The starting design was an antibody Fv against an archaeal lipoate–protein ligase, or possibly one domain of it. It sat on a mostly helical surface and an adjoining loop.

Target sequence: MHTQAMEKVEGGKLLVIKVDFGDKIEKVDITGDFFAHPEESIKEIEKRLAGIKKDFDEKEIAEELQKVIAEKGYQLIGLDAAAIARVLKKAVDQK

Starting design: VH: QVQLQQSGPELVKPGVSVKISCKASGYTSTSYAIYWVKQRPGQGLEWIGWIAAVIDFEKYNEKFKGKATLTADTSSSTASMQLSSLTSEDSAVYFCARNDDGKLDYWGQGTSVTVSS VL: DIVLTQSPASLAVSLGQRATISCRASESVLALGYDYLNWYQQKPGQPPKLLIYRASNLASGIPARFSGSGSRTDFTLTINPVEADDVATYYCQQGKGLSATFGSGTKLEIK

Predicted starting complex, target first:
Amino acid sequence: MHTQAMEKVEGGKLLVIKVDFGDKIEKVDITGDFFAHPEESIKEIEKRLAGIKKDFDEKEIAEELQKVIAEKGYQLIGLDAAAIARVLKKAVDQK
Amino acid sequence: QVQLQQSGPELVKPGVSVKISCKASGYTSTSYAIYWVKQRPGQGLEWIGWIAAVIDFEKYNEKFKGKATLTADTSSSTASMQLSSLTSEDSAVYFCARNDDGKLDYWGQGTSVTVSS
Amino acid sequence: DIVLTQSPASLAVSLGQRATISCRASESVLALGYDYLNWYQQKPGQPPKLLIYRASNLASGIPARFSGSGSRTDFTLTINPVEADDVATYYCQQGKGLSATFGSGTKLEIK
Repeated sequence: MHTQAMEKVEGGKLLVIKVDFGDKIEKVDITGDFFAHPEESIKEIEKRLAGIKKDFDEKEIAEELQKVIAEKGYQLIGLDAAAIARVLKKAVDQK
Repeated sequence: QVQLQQSGPELVKPGVSVKISCKASGYTSTSYAIYWVKQRPGQGLEWIGWIAAVIDFEKYNEKFKGKATLTADTSSSTASMQLSSLTSEDSAVYFCARNDDGKLDYWGQGTSVTVSS
Repeated sequence: DIVLTQSPASLAVSLGQRATISCRASESVLALGYDYLNWYQQKPGQPPKLLIYRASNLASGIPARFSGSGSRTDFTLTINPVEADDVATYYCQQGKGLSATFGSGTKLEIK
């Protein structure tokens, strides 16, 4: 399956998540009107999301992403762990 | 070489506060979280909380909310924990530790706090 | 919160033999494709030292006679062969989500 979802987050900034999945998430592509530092932070988040079950718990994934962001000191503006988990869930729940 | 240097031992009376420091060197401290752990004499390890200074994030074990306050100063690479309203139950060794990718790979030497009447 | 139950609380093992320490989690520690279960060694008067991370990965500088196995809720630390330097208390620790908890510890002695 290849799907996507989008949402306008705080400040009117766009978040788009494209996902390829079967029973598990295979590839995630996170784009939008946000700043991320260091530059590799978004790719690392995308990589961490690969391999999770498509029926993941949104709150659990938001907490795990928050841990990664905080431990690595990723500075994200216009994007946060909750938004990523929420939009990813929307993408995988589409029919 | 990674090193976490903690402040020296504290002997204090009940009801006061104490501040324990943990100075990081040998790595970029803004890239890693600092965890705080309590160990009472002859007992196991108990997680207190952690702080990620660069994004101003703290998480506490519920047991220690109101007891412990975590702060950090990125310019001096120093994390600190304040323990308030001390009682004999707070007599312990307190460790700071670096979290790297879900593991506590480097630990401070420990700070002994003794609360005596 | 995830509760970690270690067994045994203490054990005595002859030099050269195998020691096996168990850690059971009250719920799965699997997150983002990894089991967030770590093992630490602590000698009296010293801070803990990381031995094993994410269930089975040997930490830098740790001898290969230490190994970890298991998944989700059931984990094992194995020391084979046991040497005199291994007299210590061993702790498991989980790092799933935003919290952390430690097991109660297992004291290893030489008999």

Numbering is sequential along each chain, and binder residues are marked heavy or light. CDR-H2 covered target Ala70 and its neighbours, while heavy Asp100 and Asp101 formed salt bridges with target Lys72 and Arg48, respectively. The light chain lay against target Glu60, Glu64 and Lys67. All structures and binding effects described here were computed, not measured.

## Step 1: light 95

Asparagine went in place of light Gly95, whose backbone hydrogen-bonded to target Lys67. Predicted affinity increased, making this the running best. The same bond remained, so the contacts did not explain the gain.

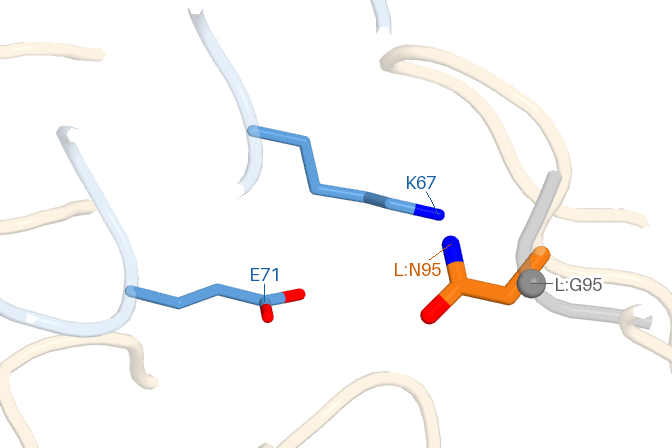
Asparagine in place of light Gly95 near target Lys67 and Glu71, with the old side chain gray, the new one orange and target residues blue. Only one of the repeated predictions is pictured each time, with dashes for its possible hydrogen bonds; the text follows the consensus of the predictions, so the two can differ.

## Step 2: heavy 55

Leucine was tried in place of heavy Ile55, which packed against target Ile69, Ala70 and Gly73. The modelled interaction got stronger, and the mutation was kept. Leucine lost target Gly73, but backbone hydrogen bonds appeared from heavy Asp101 to target Glu71 and from light Gly97 to target Lys67, suggesting an indirect benefit.

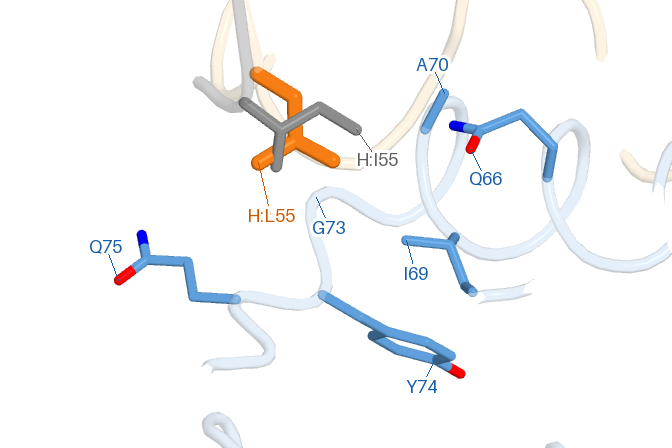
Leucine in place of heavy Ile55, near target Ile69, Ala70 and Gly73.

## Step 3: heavy 55 and 101

Isoleucine returned in place of heavy Leu55, which touched target Ile69 and Ala70. Serine went in place of heavy Asp101, then salt-bridged to target Arg48 and Lys72. The pair was expected to hurt and was dropped. Isoleucine kept both contacts, whereas serine offered only a hydrogen bond to target Lys72. Lost charge pairing may have contributed, as may undoing step 2.

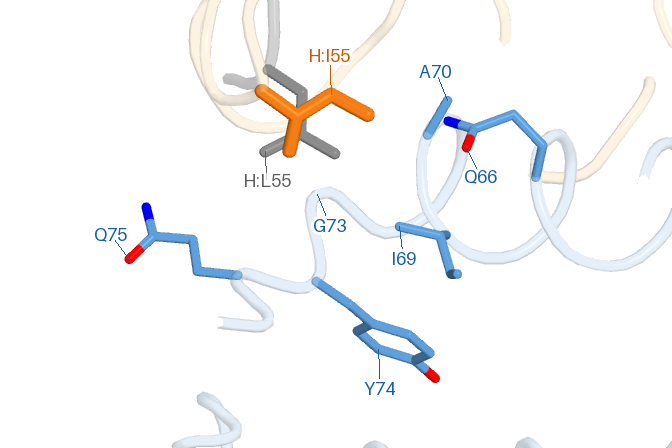
Isoleucine in place of heavy Leu55, near target Ile69 and Ala70.

## Step 4: heavy 57 and light 33

Leucines went in place of heavy Phe57, which rested on target Gln66 and Ala70, and light Gly33, which grazed target Ile52. Predicted affinity decreased sharply, and neither was kept. No reliable binding arrangement emerged, leaving the cause unclear.

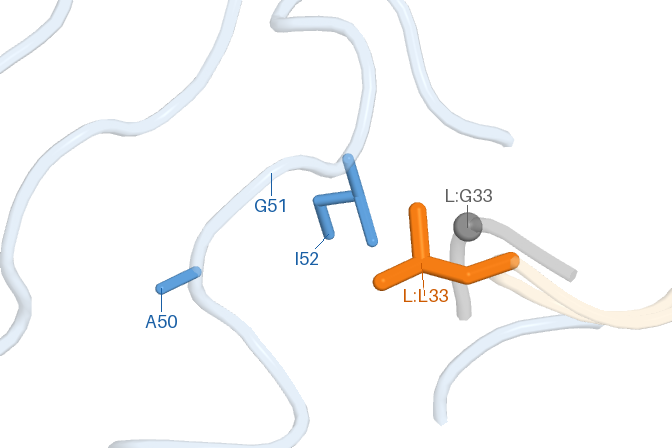
Leucine in place of light Gly33, near target Ala50, Gly51 and Ile52.

## Step 5: heavy 52 and 55

This step put tyrosine in place of heavy Ala52 and phenylalanine in place of heavy Leu55. Both old residues touched target Ala70, and the leucine also met Ile69. The pair was predicted to be strongly deleterious and was discarded. The complex could not be modelled confidently; two rings may have overcrowded this close-fitting patch.

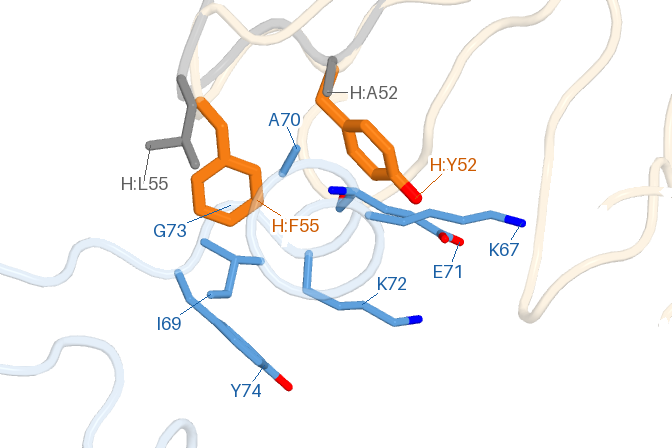
Tyrosine in place of heavy Ala52 and phenylalanine in place of heavy Leu55, laid onto the earlier pose near target Ile69 and Ala70.

## Step 6: heavy 52 and light 33

Asparagine was put in place of heavy Ala52, over target Ala70, and leucine in place of light Gly33, beside target Ile52. Predicted affinity increased, and both entered the running best.

The asparagine hydrogen-bonded to the backbone of target Ala70 and Glu71, while the leucine packed against target Gly51 and Ile52. Heavy Ala33 and Tyr35 also gained hydrogen bonds to target Glu71. An amide suits the exposed carbonyls at a helix end, though either mutation could have helped. Since light Leu33 was accommodated here, losing heavy Phe57 became the likelier problem in step 4.

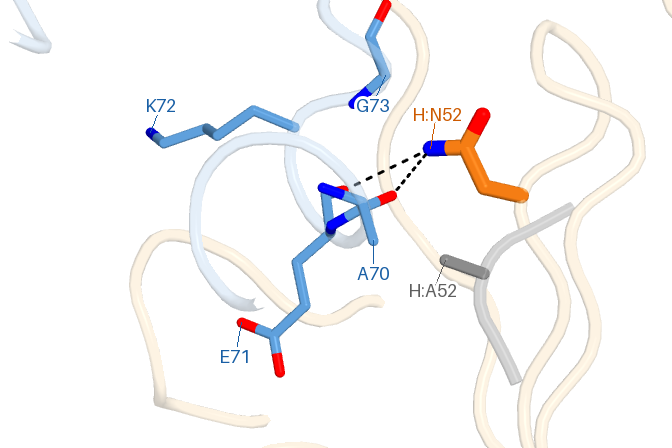
Asparagine in place of heavy Ala52, near target Ala70 and Glu71.

## Step 7: light 32 and 36

Proline went in place of light Leu32, which covered target Ile52, Glu60, Ile61 and Glu64. Aspartate went in place of light Tyr36, which hydrogen-bonded to target Arg48 and Glu64 and lay against Lys67. The modelled interaction got weaker, so the running best stood. Proline missed target Ile52, and aspartate made only a salt bridge with target Lys67. One charge pair apparently could not repay the lost packing and hydrogen bonds.

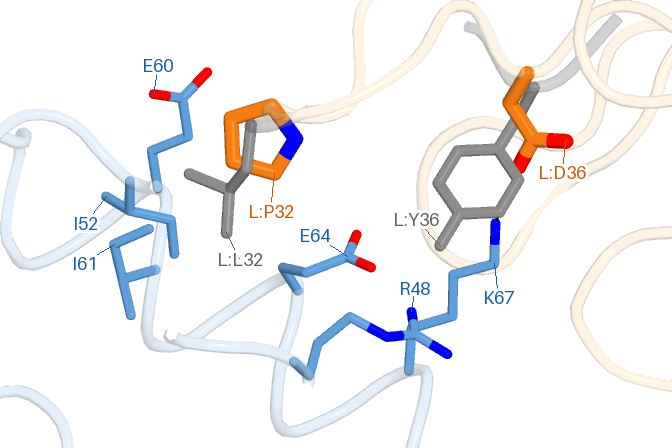
Proline in place of light Leu32 and aspartate in place of light Tyr36, near target Ile52, Glu64 and Lys67.

## Step 8: heavy 32 and light 32

Arginine was tried in place of heavy Tyr32, which brushed target Glu71, with glutamine in place of light Leu32, which covered target Ile52 and Ile61. These were expected to hurt badly and were dropped. No dependable pose was found. A polar amide may suit the two isoleucines poorly, but the arginine could also have been responsible.

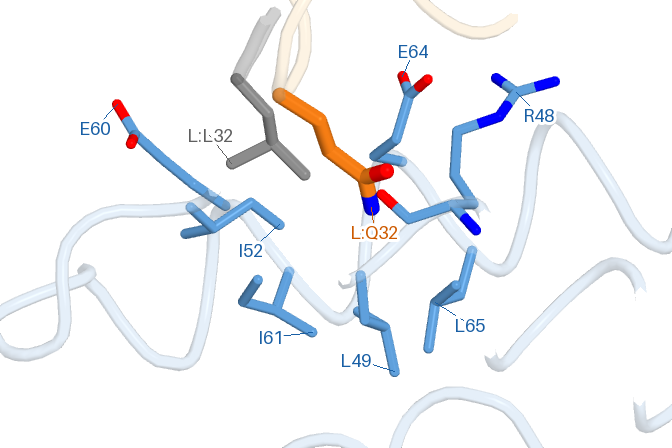
Glutamine in place of light Leu32, laid onto the earlier pose near target Ile52 and Ile61.

## Step 9: light 31

Valine went in place of light Ala31, which only skimmed target Glu64. It was predicted to be neutral and was not kept. Valine touched target Glu60 and Glu64 lightly, probably too little to matter.

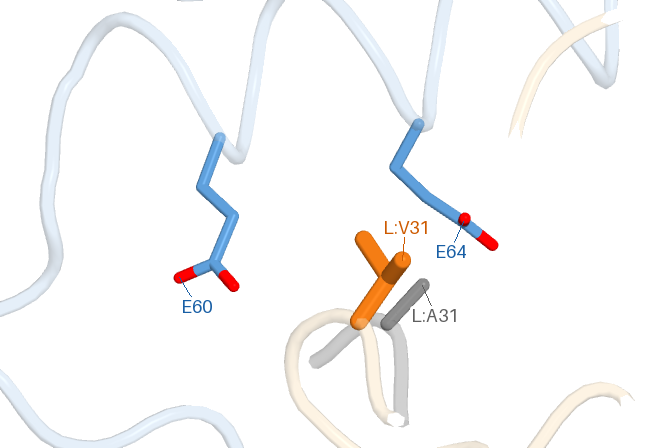
Valine in place of light Ala31, near target Glu60 and Glu64.

## Step 10: heavy 101 and light 97

Asparagine was put in place of heavy Asp101, which paired with target Arg48 and touched Lys72, and proline in place of light Gly97, whose backbone bonded to target Lys67. Predicted affinity decreased steeply, and both were discarded. The model gave no trustworthy arrangement. Removing a charge or constraining a flexible backbone could each have been costly.

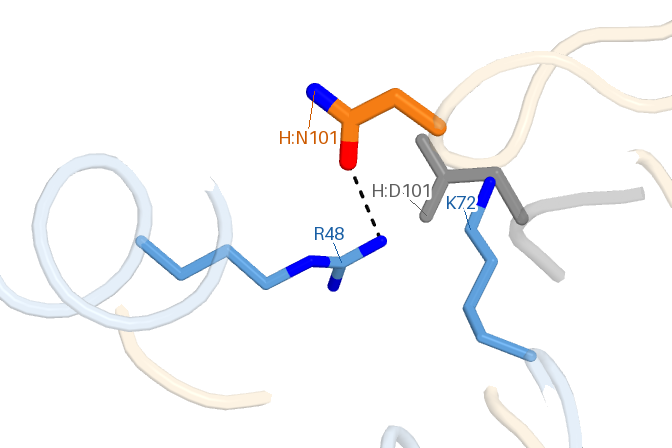
Asparagine in place of heavy Asp101, near target Arg48 and Lys72.

## Step 11: heavy 52 and 55

Isoleucines went in place of heavy Asn52, bonded to the backbone of target Ala70 and Glu71, and heavy Leu55, now resting on target Ala70, Gly73 and Gln75. The modelled interaction got much weaker, and the running best stayed. Both isoleucines made only glancing contact, and heavy Ala33 and Tyr35 lost their bonds to target Glu71. Isoleucine's side chain cannot hydrogen-bond, so losing the asparagine plausibly unravelled this network.

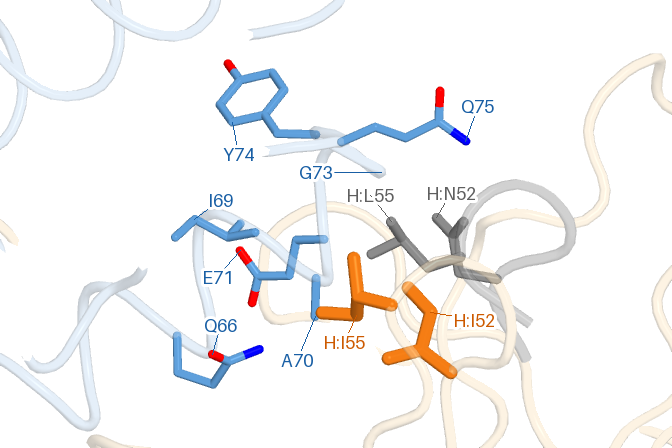
Isoleucines in place of heavy Asn52 and Leu55, near target Ala70, Glu71 and Gly73.

## Step 12: heavy 31 and light 34

Glycine went in place of heavy Ser31, which grazed target Glu71, Lys72 and Gly73, and isoleucine in place of light Tyr34, which lay against target Arg48. The pair was predicted to be beneficial and became the running best. Both positions kept their contacts, but target Arg48 traded its salt bridge with heavy Asp101 for hydrogen bonds to the backbone of light Ala31 and Leu32. The smaller isoleucine may have allowed this, although neither mutation was tested alone.

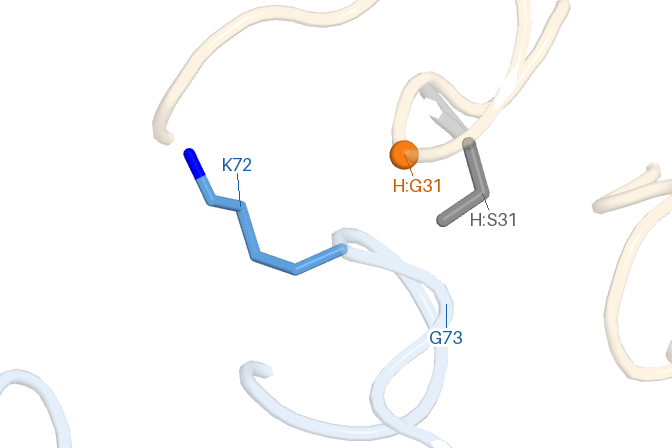
Glycine in place of heavy Ser31, near target Lys72 and Gly73.

## Step 13: heavy 54 and light 32

Glutamine was tried in place of heavy Val54, which packed against target Gln75, with alanine in place of light Leu32, which spanned target Ile52, Glu60, Ile61 and Glu64. Predicted affinity decreased, so neither was kept. Glutamine hydrogen-bonded to target Gln75 and touched Gly73, but alanine reached only target Glu64. Uncovering the target's isoleucines was one possible cost.

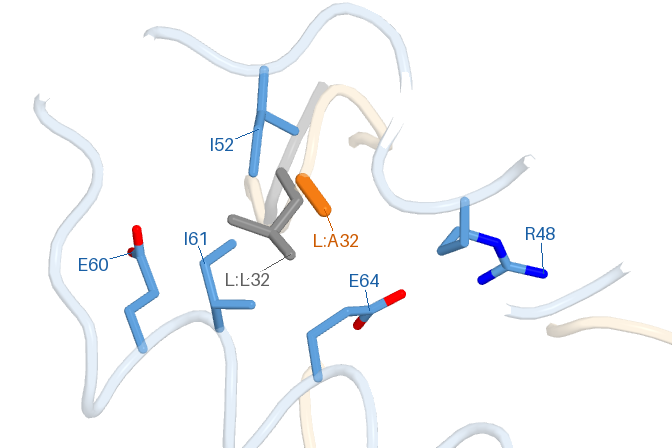
Alanine in place of light Leu32, near target Ile52, Ile61 and Glu64.

## Step 14: heavy 102

Serine went in place of heavy Gly102, which lightly touched target Glu71. The modelled interaction was essentially unchanged, and glycine stayed. The serine and heavy Asn99 gained hydrogen bonds to target Glu71 while heavy Ala33 and Tyr35 lost theirs, apparently an even exchange.

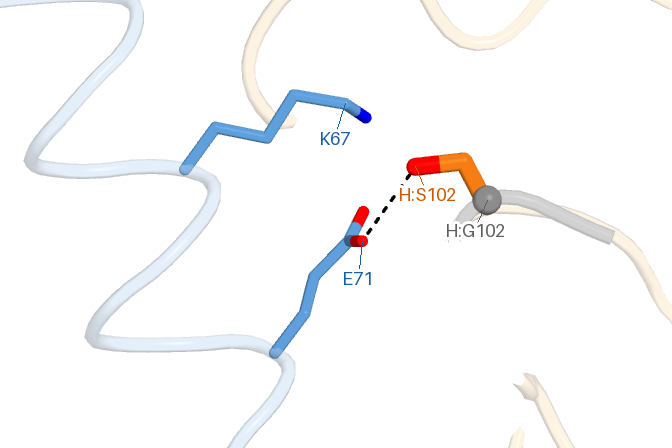
Serine in place of heavy Gly102, near target Lys67 and Glu71.

## Step 15: heavy 102 and light 31

Serine in place of heavy Gly102, beside target Glu71, was combined with valine in place of light Ala31, whose backbone now bonded to target Arg48. The combination was predicted to be neutral and was set aside. Target Glu71 again swapped partners. Valine kept the backbone bond and packed against target Glu60 and Glu64, charged neighbours that probably offered it little.

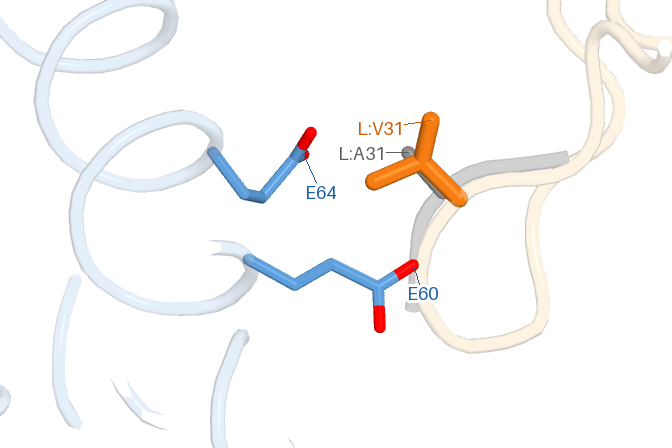
Valine in place of light Ala31, near target Glu60 and Glu64.

## Step 16: heavy 55

Valine was put in place of heavy Leu55, which covered target Ala70, Gly73 and Gln75. Predicted affinity hardly moved, and leucine remained. Valine kept those contacts and added target Tyr74, suggesting that a smaller aliphatic side chain also fitted.

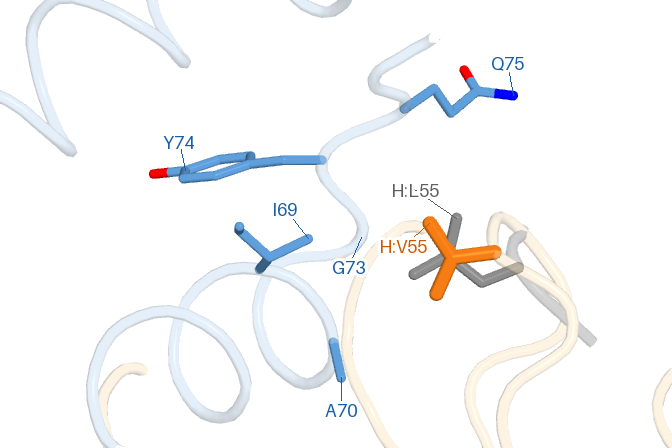
Valine in place of heavy Leu55, near target Ala70, Gly73, Tyr74 and Gln75.

## Step 17: heavy 54

Glutamine alone went in place of heavy Val54, next to target Gln75. It was expected to hurt and was dropped. It kept the packing and added a hydrogen bond to target Gln75, which perhaps failed to repay desolvating and ordering a flexible side chain. It may therefore have contributed in step 13 too.

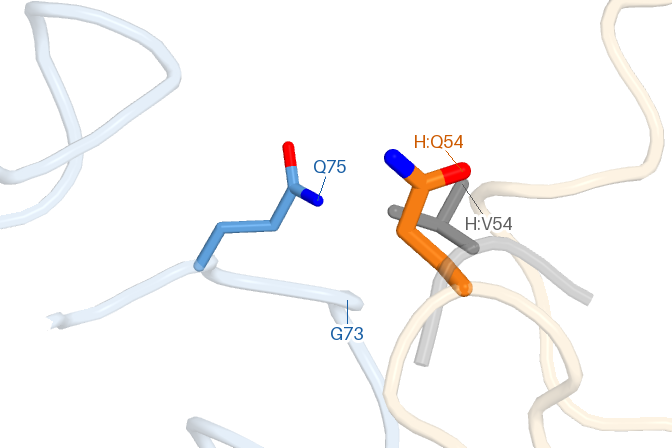
Glutamine in place of heavy Val54, near target Gly73 and Gln75.

## Step 18: heavy 32 and 54

Histidine went in place of heavy Tyr32, which brushed target Glu71, and glutamine in place of heavy Val54, against target Gln75. The modelled interaction got far weaker, and both were rejected. Histidine made no lasting contact, glutamine bonded to the backbone of target Gly73, and heavy Ala33, Trp50 and Asn52 lost contacts with target Glu71. The drop exceeded that for glutamine alone, suggesting that the tyrosine supported this network.

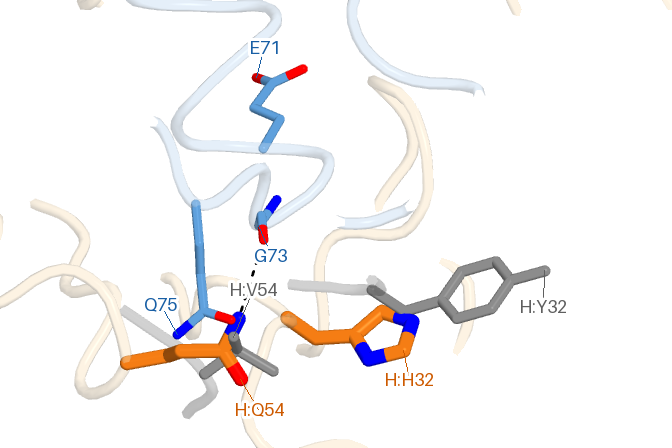
Histidine in place of heavy Tyr32 and glutamine in place of heavy Val54, near target Glu71, Gly73 and Gln75.

## The design and its target

The overall best came from step 12. It carried heavy Gly31, Asn52 and Leu55 and light Leu33, Ile34 and Asn95. Its interface was modelled confidently, with predicted affinity far above the start.

Final design: VH: QVQLQQSGPELVKPGVSVKISCKASGYTSTGYAIYWVKQRPGQGLEWIGWINAVLDFEKYNEKFKGKATLTADTSSSTASMQLSSLTSEDSAVYFCARNDDGKLDYWGQGTSVTVSS VL: DIVLTQSPASLAVSLGQRATISCRASESVLALLIDYLNWYQQKPGQPPKLLIYRASNLASGIPARFSGSGSRTDFTLTINPVEADDVATYYCQQNKGLSATFGSGTKLEIK

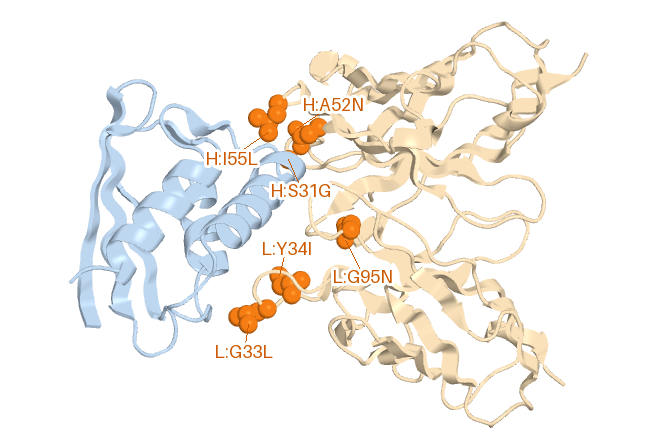
The whole final complex, with the target pale blue, the binder pale orange and side chains that differ from the start as orange spheres.

Around target Ala70 and Glu71, the predictions favored hydrogen bonds from heavy Asn52, Tyr35 and the Ala33 backbone, flanked by the rings of heavy Trp50 and Phe57. They also favored modest aliphatic side chains at heavy 54 and 55, tyrosine at heavy 32, and aspartate at heavy 101 near target Lys72.

On the light chain, they favored Leu32 over target Ile52 and Ile61, Tyr36 against target Glu64 and Lys67, and backbone hydrogen bonds to target Arg48 and Lys67.

The predictions argued against glutamine at heavy 54. With less certainty, because the mutations came in pairs, they also disfavored bulky hydrophobic residues at heavy 52, a ring at heavy 55, a shorter or polar residue at light 32, and proline at light 97.